Scientist: What is the target, and where is its site?

Colleague: It is the sulfur carrier protein ThiS from Vibrionaceae. The site is a hydrophobic patch of strands bordered by loops with acidic residues.

Scientist: The target sequence is: MSTIALMVNDKAMDVPPGISLHALLEQLAMPLQATAVAVNEEIVSRPSWETTVLSDGDRIALFQAIAGG

The binder, a nanobody numbered sequentially along its chain, starts as: QVQLQESGGGLVQAGGSLRLSCAASGTISGILIMGWYRQAPGKEREFVAAITSDGSTEYADSVKGRFTISRDNAKNTVYLQMNSLKPEDTAVYYCAVLLLRRGSGSSKQYWGQGTQVTVSS

How are substitutions judged?

Colleague: Each trial is compared with the template, the best design so far. All structures and outcomes come from computation rather than measurement.

Scientist: What does L32I/L98M do?

Colleague: It is predicted to impair binding. Leu32 in CDR1 and Leu98 in CDR3 both rest on target Ala61. The variant cannot be placed reliably, so the cause is unclear.

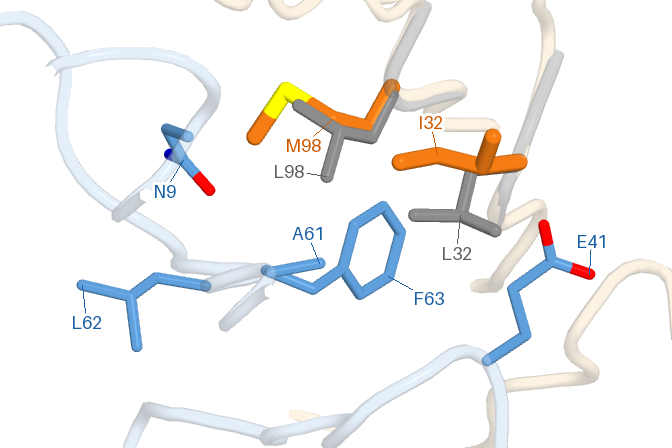
L32I/L98M overlaid on the earlier pose near target Ala61 and Phe63, with old side chains gray, new ones orange and target residues blue. These views use one predicted model apiece and draw its polar contacts as dashes; the text follows the consensus of the predictions, so the two can differ.

Scientist: And S56W/Q109M?

Colleague: That is computed to be strongly unfavorable. CDR2 Ser56 and CDR3 Gln109 hydrogen-bond to the target backbone at Ile43 and Gln64, respectively. The new pose is uncertain, but greasier side chains may forfeit those bonds.

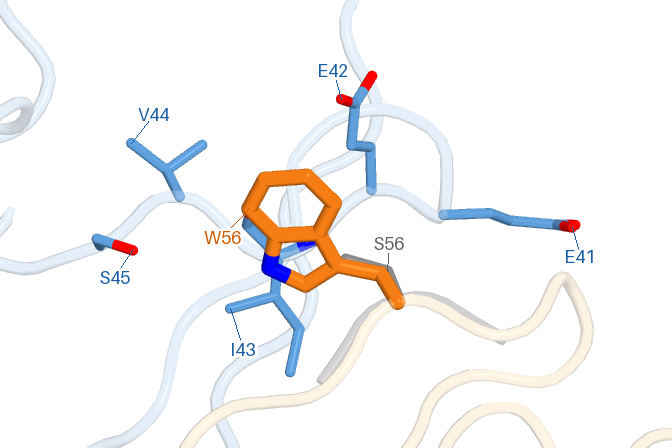
S56W overlaid on the earlier pose beside target Glu42 and Ile43.

Scientist: How about D54A/L99D?

Colleague: It is predicted to improve binding and becomes the template. CDR2 Asp54 lies near target Glu41, whereas Ala54 merely brushes Glu41 and Glu42. Relief of charge repulsion is plausible, though not isolated from the change at CDR3 position 99, which has no lasting contact either way.

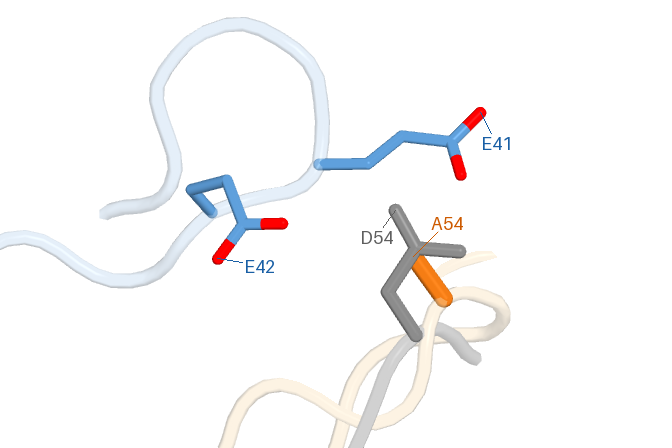
D54A beside target Glu41 and Glu42.

Scientist: What happens with S56Y/T57W/S107N?

Colleague: Binding is predicted to be greatly impaired. In the template, Ser56 hydrogen-bonds to target Glu42 and Ile43, neighboring Thr57 grazes that isoleucine, and CDR3 Ser107 bonds to target Asn9. No dependable pose emerges; the aromatic rings may crowd CDR2.

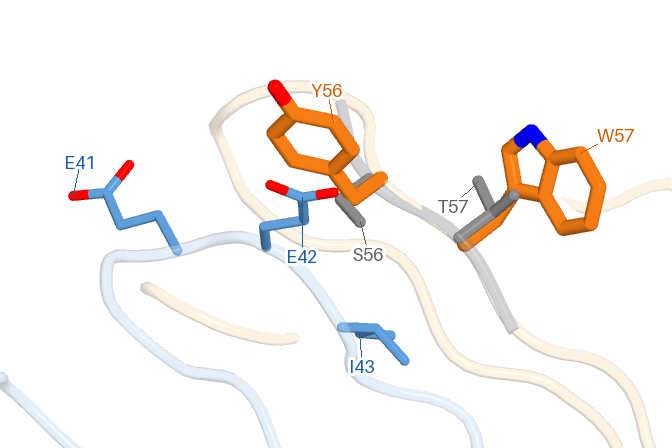
S56Y/T57W near target Glu42 and Ile43.

Scientist: And L32F/A96P/G105S?

Colleague: This trial is computed to be unfavorable. Phe32 adds target Ala38 to leucine's contacts. In CDR3, Pro96 still meets target Phe63, but Ser105 loses glycine's backbone hydrogen bond to target Lys11. That loss, or proline's backbone constraint, may outweigh the added packing.

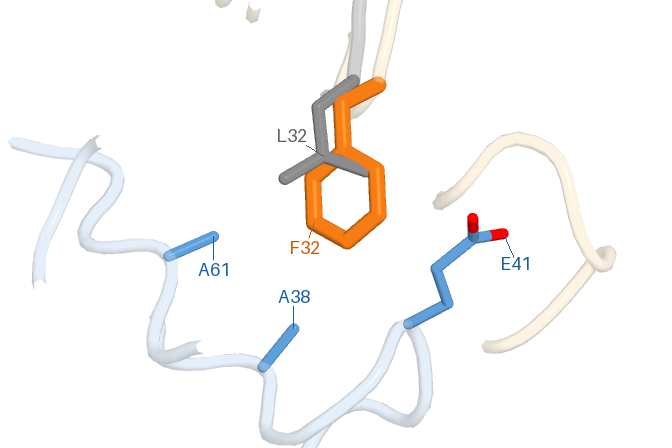
L32F among target Ala38, Glu41 and Ala61.

Scientist: What about S56A/T57A?

Colleague: It is predicted to impair binding sharply, with no trustworthy pose. Alanine adds no bulk, so losing hydroxyls, particularly the hydrogen-bonding one of Ser56, is a likelier explanation here than crowding.

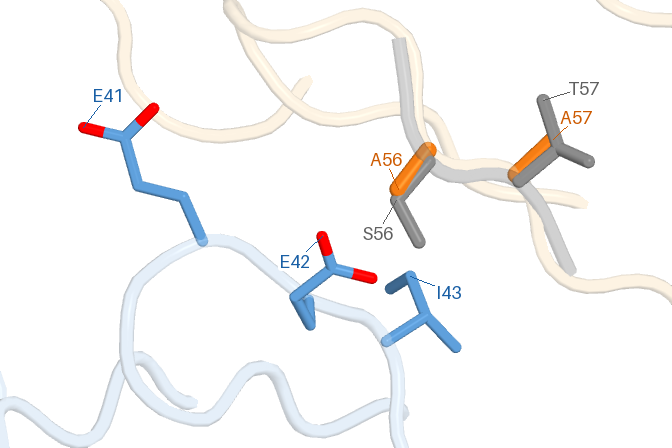
S56A/T57A near target Glu42 and Ile43.

Scientist: How does T52S/S56N/E58D, all in CDR2, fare?

Colleague: It is computed to be favorable, and all three carry forward. Glu58 hydrogen-bonds to target Ser45; the shorter Asp58 instead forms a salt bridge with target Arg46 and bonds to its backbone. Framework Phe47 also gains contact with that arginine. These gains may outweigh hydrogen bonds lost at binder positions 52, 53, 56 and 107, though no substitution is isolated.

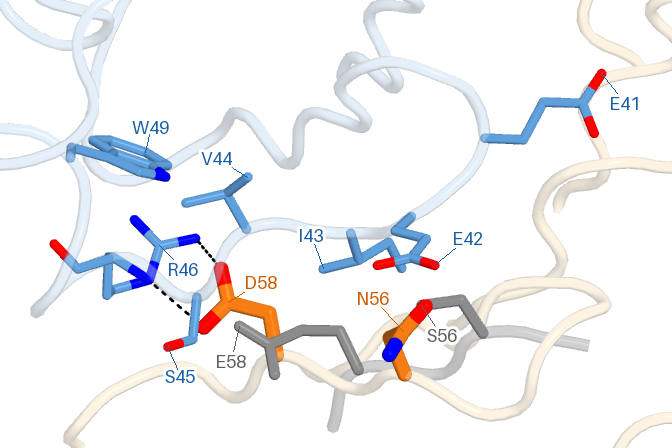
E58D and S56N along target Glu42, Ile43, Ser45 and Arg46.

Scientist: And L32K/A96T?

Colleague: The pair is predicted to impair binding. Lys32 turns packing against target Glu41 into a salt bridge, and Thr96 stays against target Phe63. These contacts do not explain the decline.

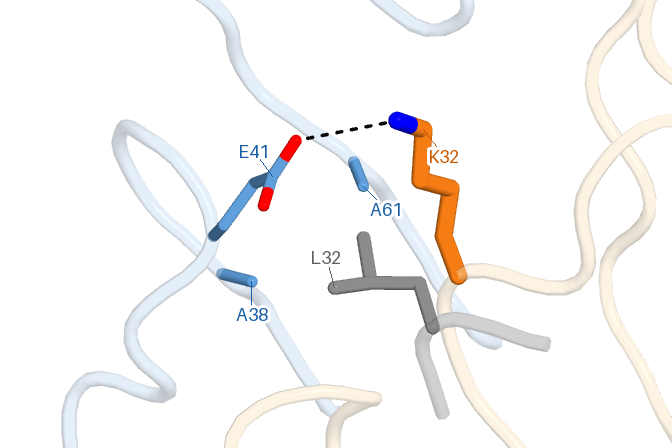
L32K near target Ala38, Glu41 and Ala61.

Scientist: What does I51Y/Y59D do in CDR2?

Colleague: Its computed effect is unfavorable. Position 51 only skims target Ile43 either way, while Asp59 loses the hydrogen bond from Tyr59's backbone to target Arg46. Perhaps the loop shifts.

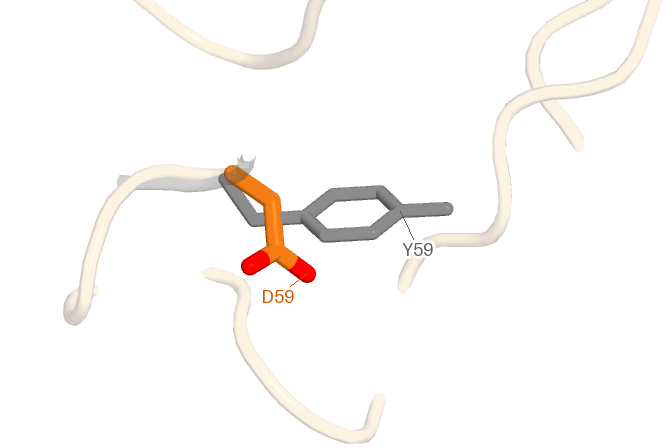
Y59D, with no target residue close enough to be drawn.

Scientist: And A54G/S107T?

Colleague: Binding is predicted to improve, so both join the template. Thr107 hydrogen-bonds to target Asp10, which serine hardly reaches. Gly54 makes little contact, but nearby Ser52 gains packing against target Glu42 and a bond to the Ile43 backbone. Glycine may let CDR2 settle, although either substitution could be responsible.

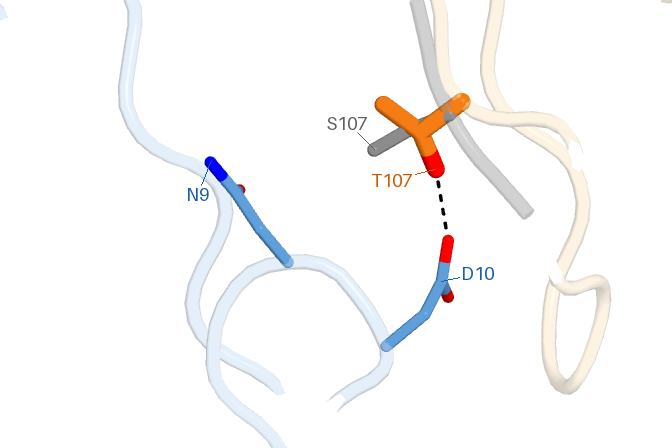
S107T beside target Asn9 and Asp10.

Scientist: What comes of I51N/S52L?

Colleague: It is computed to be highly unfavorable, and its pose is unresolved. Leucine cannot make Ser52's side-chain hydrogen bonds to target Glu42 and Ile43. Ile51 scarcely meets the target, but may support the loop.

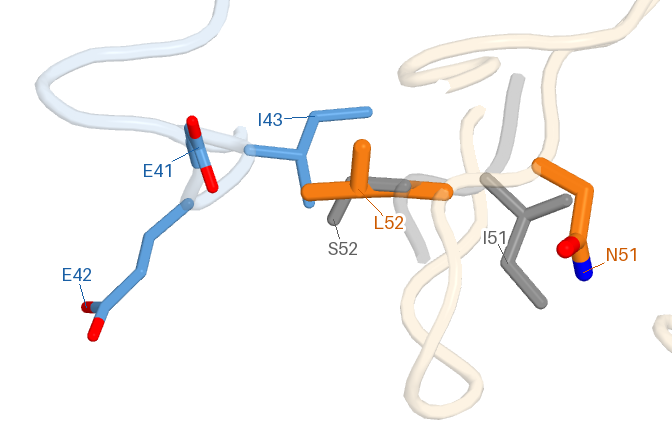
I51N/S52L near target Glu41, Glu42 and Ile43.

Scientist: How about N56S/D58E?

Colleague: Restoring these starting residues is predicted to impair binding. Ser56 adds a hydrogen bond to target Glu42, and Glu58 keeps the salt bridge to target Arg46 but stops packing against it. Binder Ile33 and Ser52 also lose interactions with target Ile43, suggesting that fit matters beyond charge.

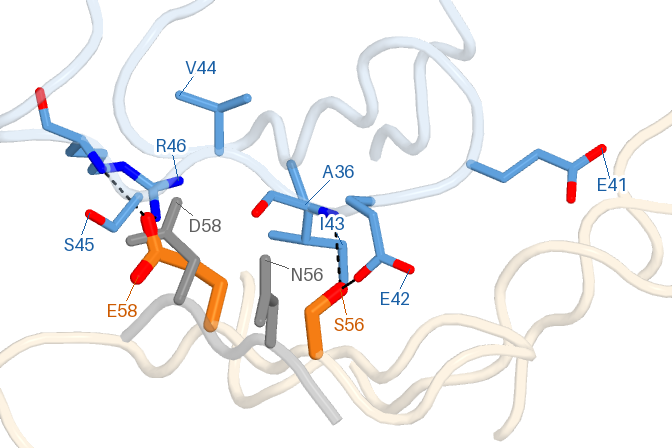
N56S/D58E along target Glu42, Ile43, Ser45 and Arg46.

Scientist: And T57D/D58N/R102M?

Colleague: That is predicted to impair binding severely. It removes the charges behind the salt bridges from Asp58 to target Arg46 and from CDR3 Arg102 to target Glu41. This could explain it, but without a reliable pose, Asp57 remains a suspect too.

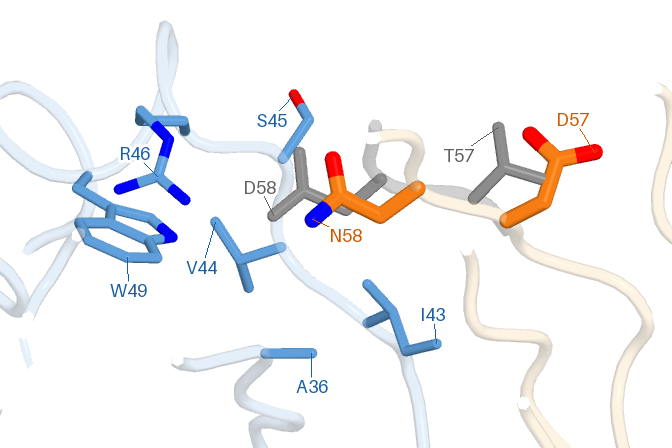
T57D/D58N near target Ile43, Ser45 and Arg46.

Scientist: What about G35Y/A96G/G103Q?

Colleague: The computed result is very unfavorable. CDR1 Tyr35 presses against target Phe63, which glycine only grazes, while Gly96 and framework Tyr37 lose that ring. Tyr37 also loses its bond to the target Gln64 backbone, and CDR3 position 103 stays disengaged. The new tyrosine may displace the existing packing.

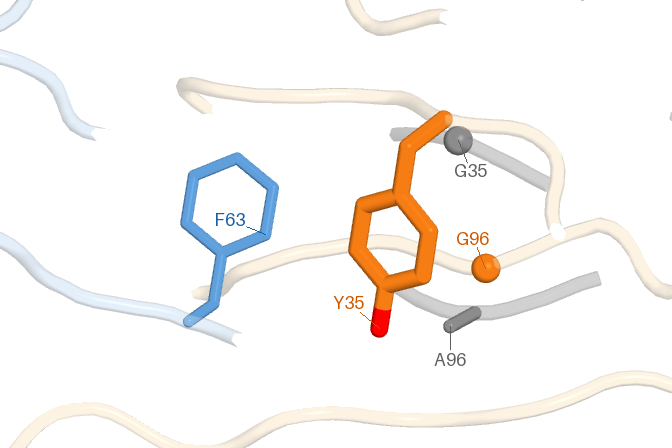
G35Y/A96G around target Phe63.

Scientist: And I28T/L32K in CDR1?

Colleague: Predicted binding is essentially unchanged, so the template stays. Position 28 has no persistent contact either way, and lysine lies against target Glu41 as leucine does.

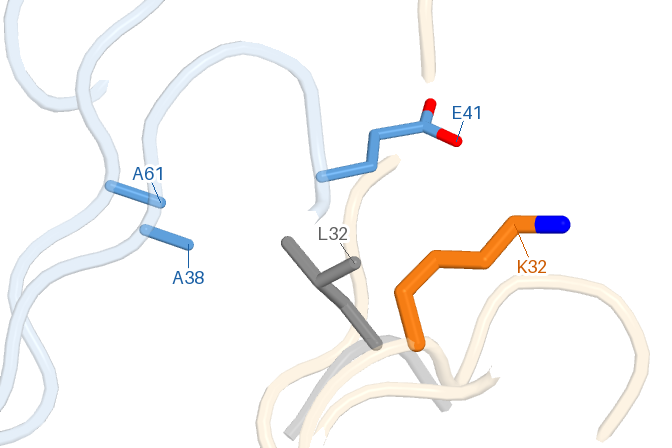
L32K beside target Ala38, Glu41 and Ala61.

Scientist: What does L32K/L100I do?

Colleague: It is computed to be about neutral and is not kept. Lys32 again meets target Glu41, and CDR3 Ile100 gains contact with target Ala61 without evident benefit. Since lysine seems tolerated, A96T may explain the L32K/A96T result, though that template differs.

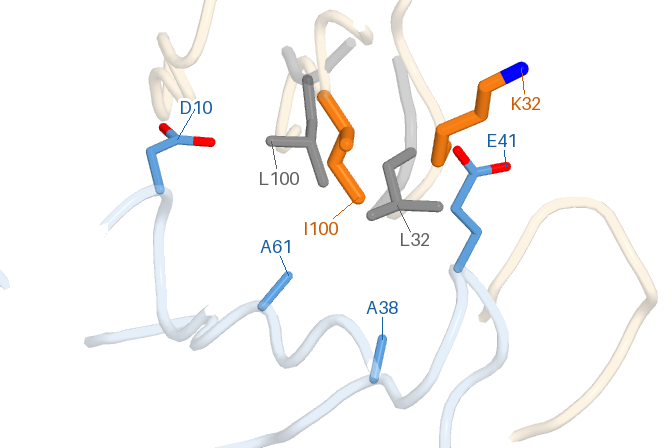
L32K/L100I near target Asp10, Glu41 and Ala61.

Scientist: Which design is best overall?

Colleague: The one carrying T52S/D54G/S56N/E58D/L99D/S107T. It is predicted to bind far better than the start, with moderate confidence in the interface.

Its sequence is: QVQLQESGGGLVQAGGSLRLSCAASGTISGILIMGWYRQAPGKEREFVAAISSGGNTDYADSVKGRFTISRDNAKNTVYLQMNSLKPEDTAVYYCAVLDLRRGSGSTKQYWGQGTQVTVSS

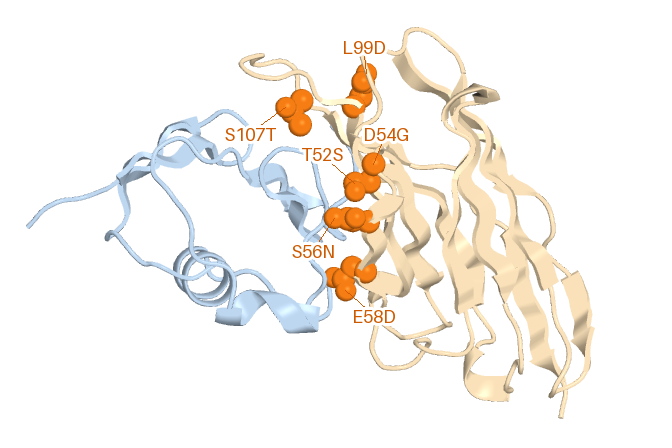
The final complex, with the target pale blue, the binder pale orange and side chains that differ from the start as orange spheres.

Scientist: So what does this target want from a binder?

Colleague: The predictions favor surrounding target Phe63 with binder Ile33, Tyr37, Ala50, Ala96, Leu98 and Gln109, with the tyrosine and glutamine also bonding to target backbone. Along target Glu42 and Ile43, they favor compact hydrogen-bonding residues, Ser52 and Asn56, with a small, uncharged position 54. Binder Asp58 and Arg102 complement target Arg46 and Glu41, and Thr107 reaches target Asp10.

Because substitutions come in groups, individual preferences remain inferences. Still, the predictions argue against acid at binder position 54, nonpolar or aromatic residues at 52 and 56, bulk at 35, replacing Ala96, and removing the paired charges.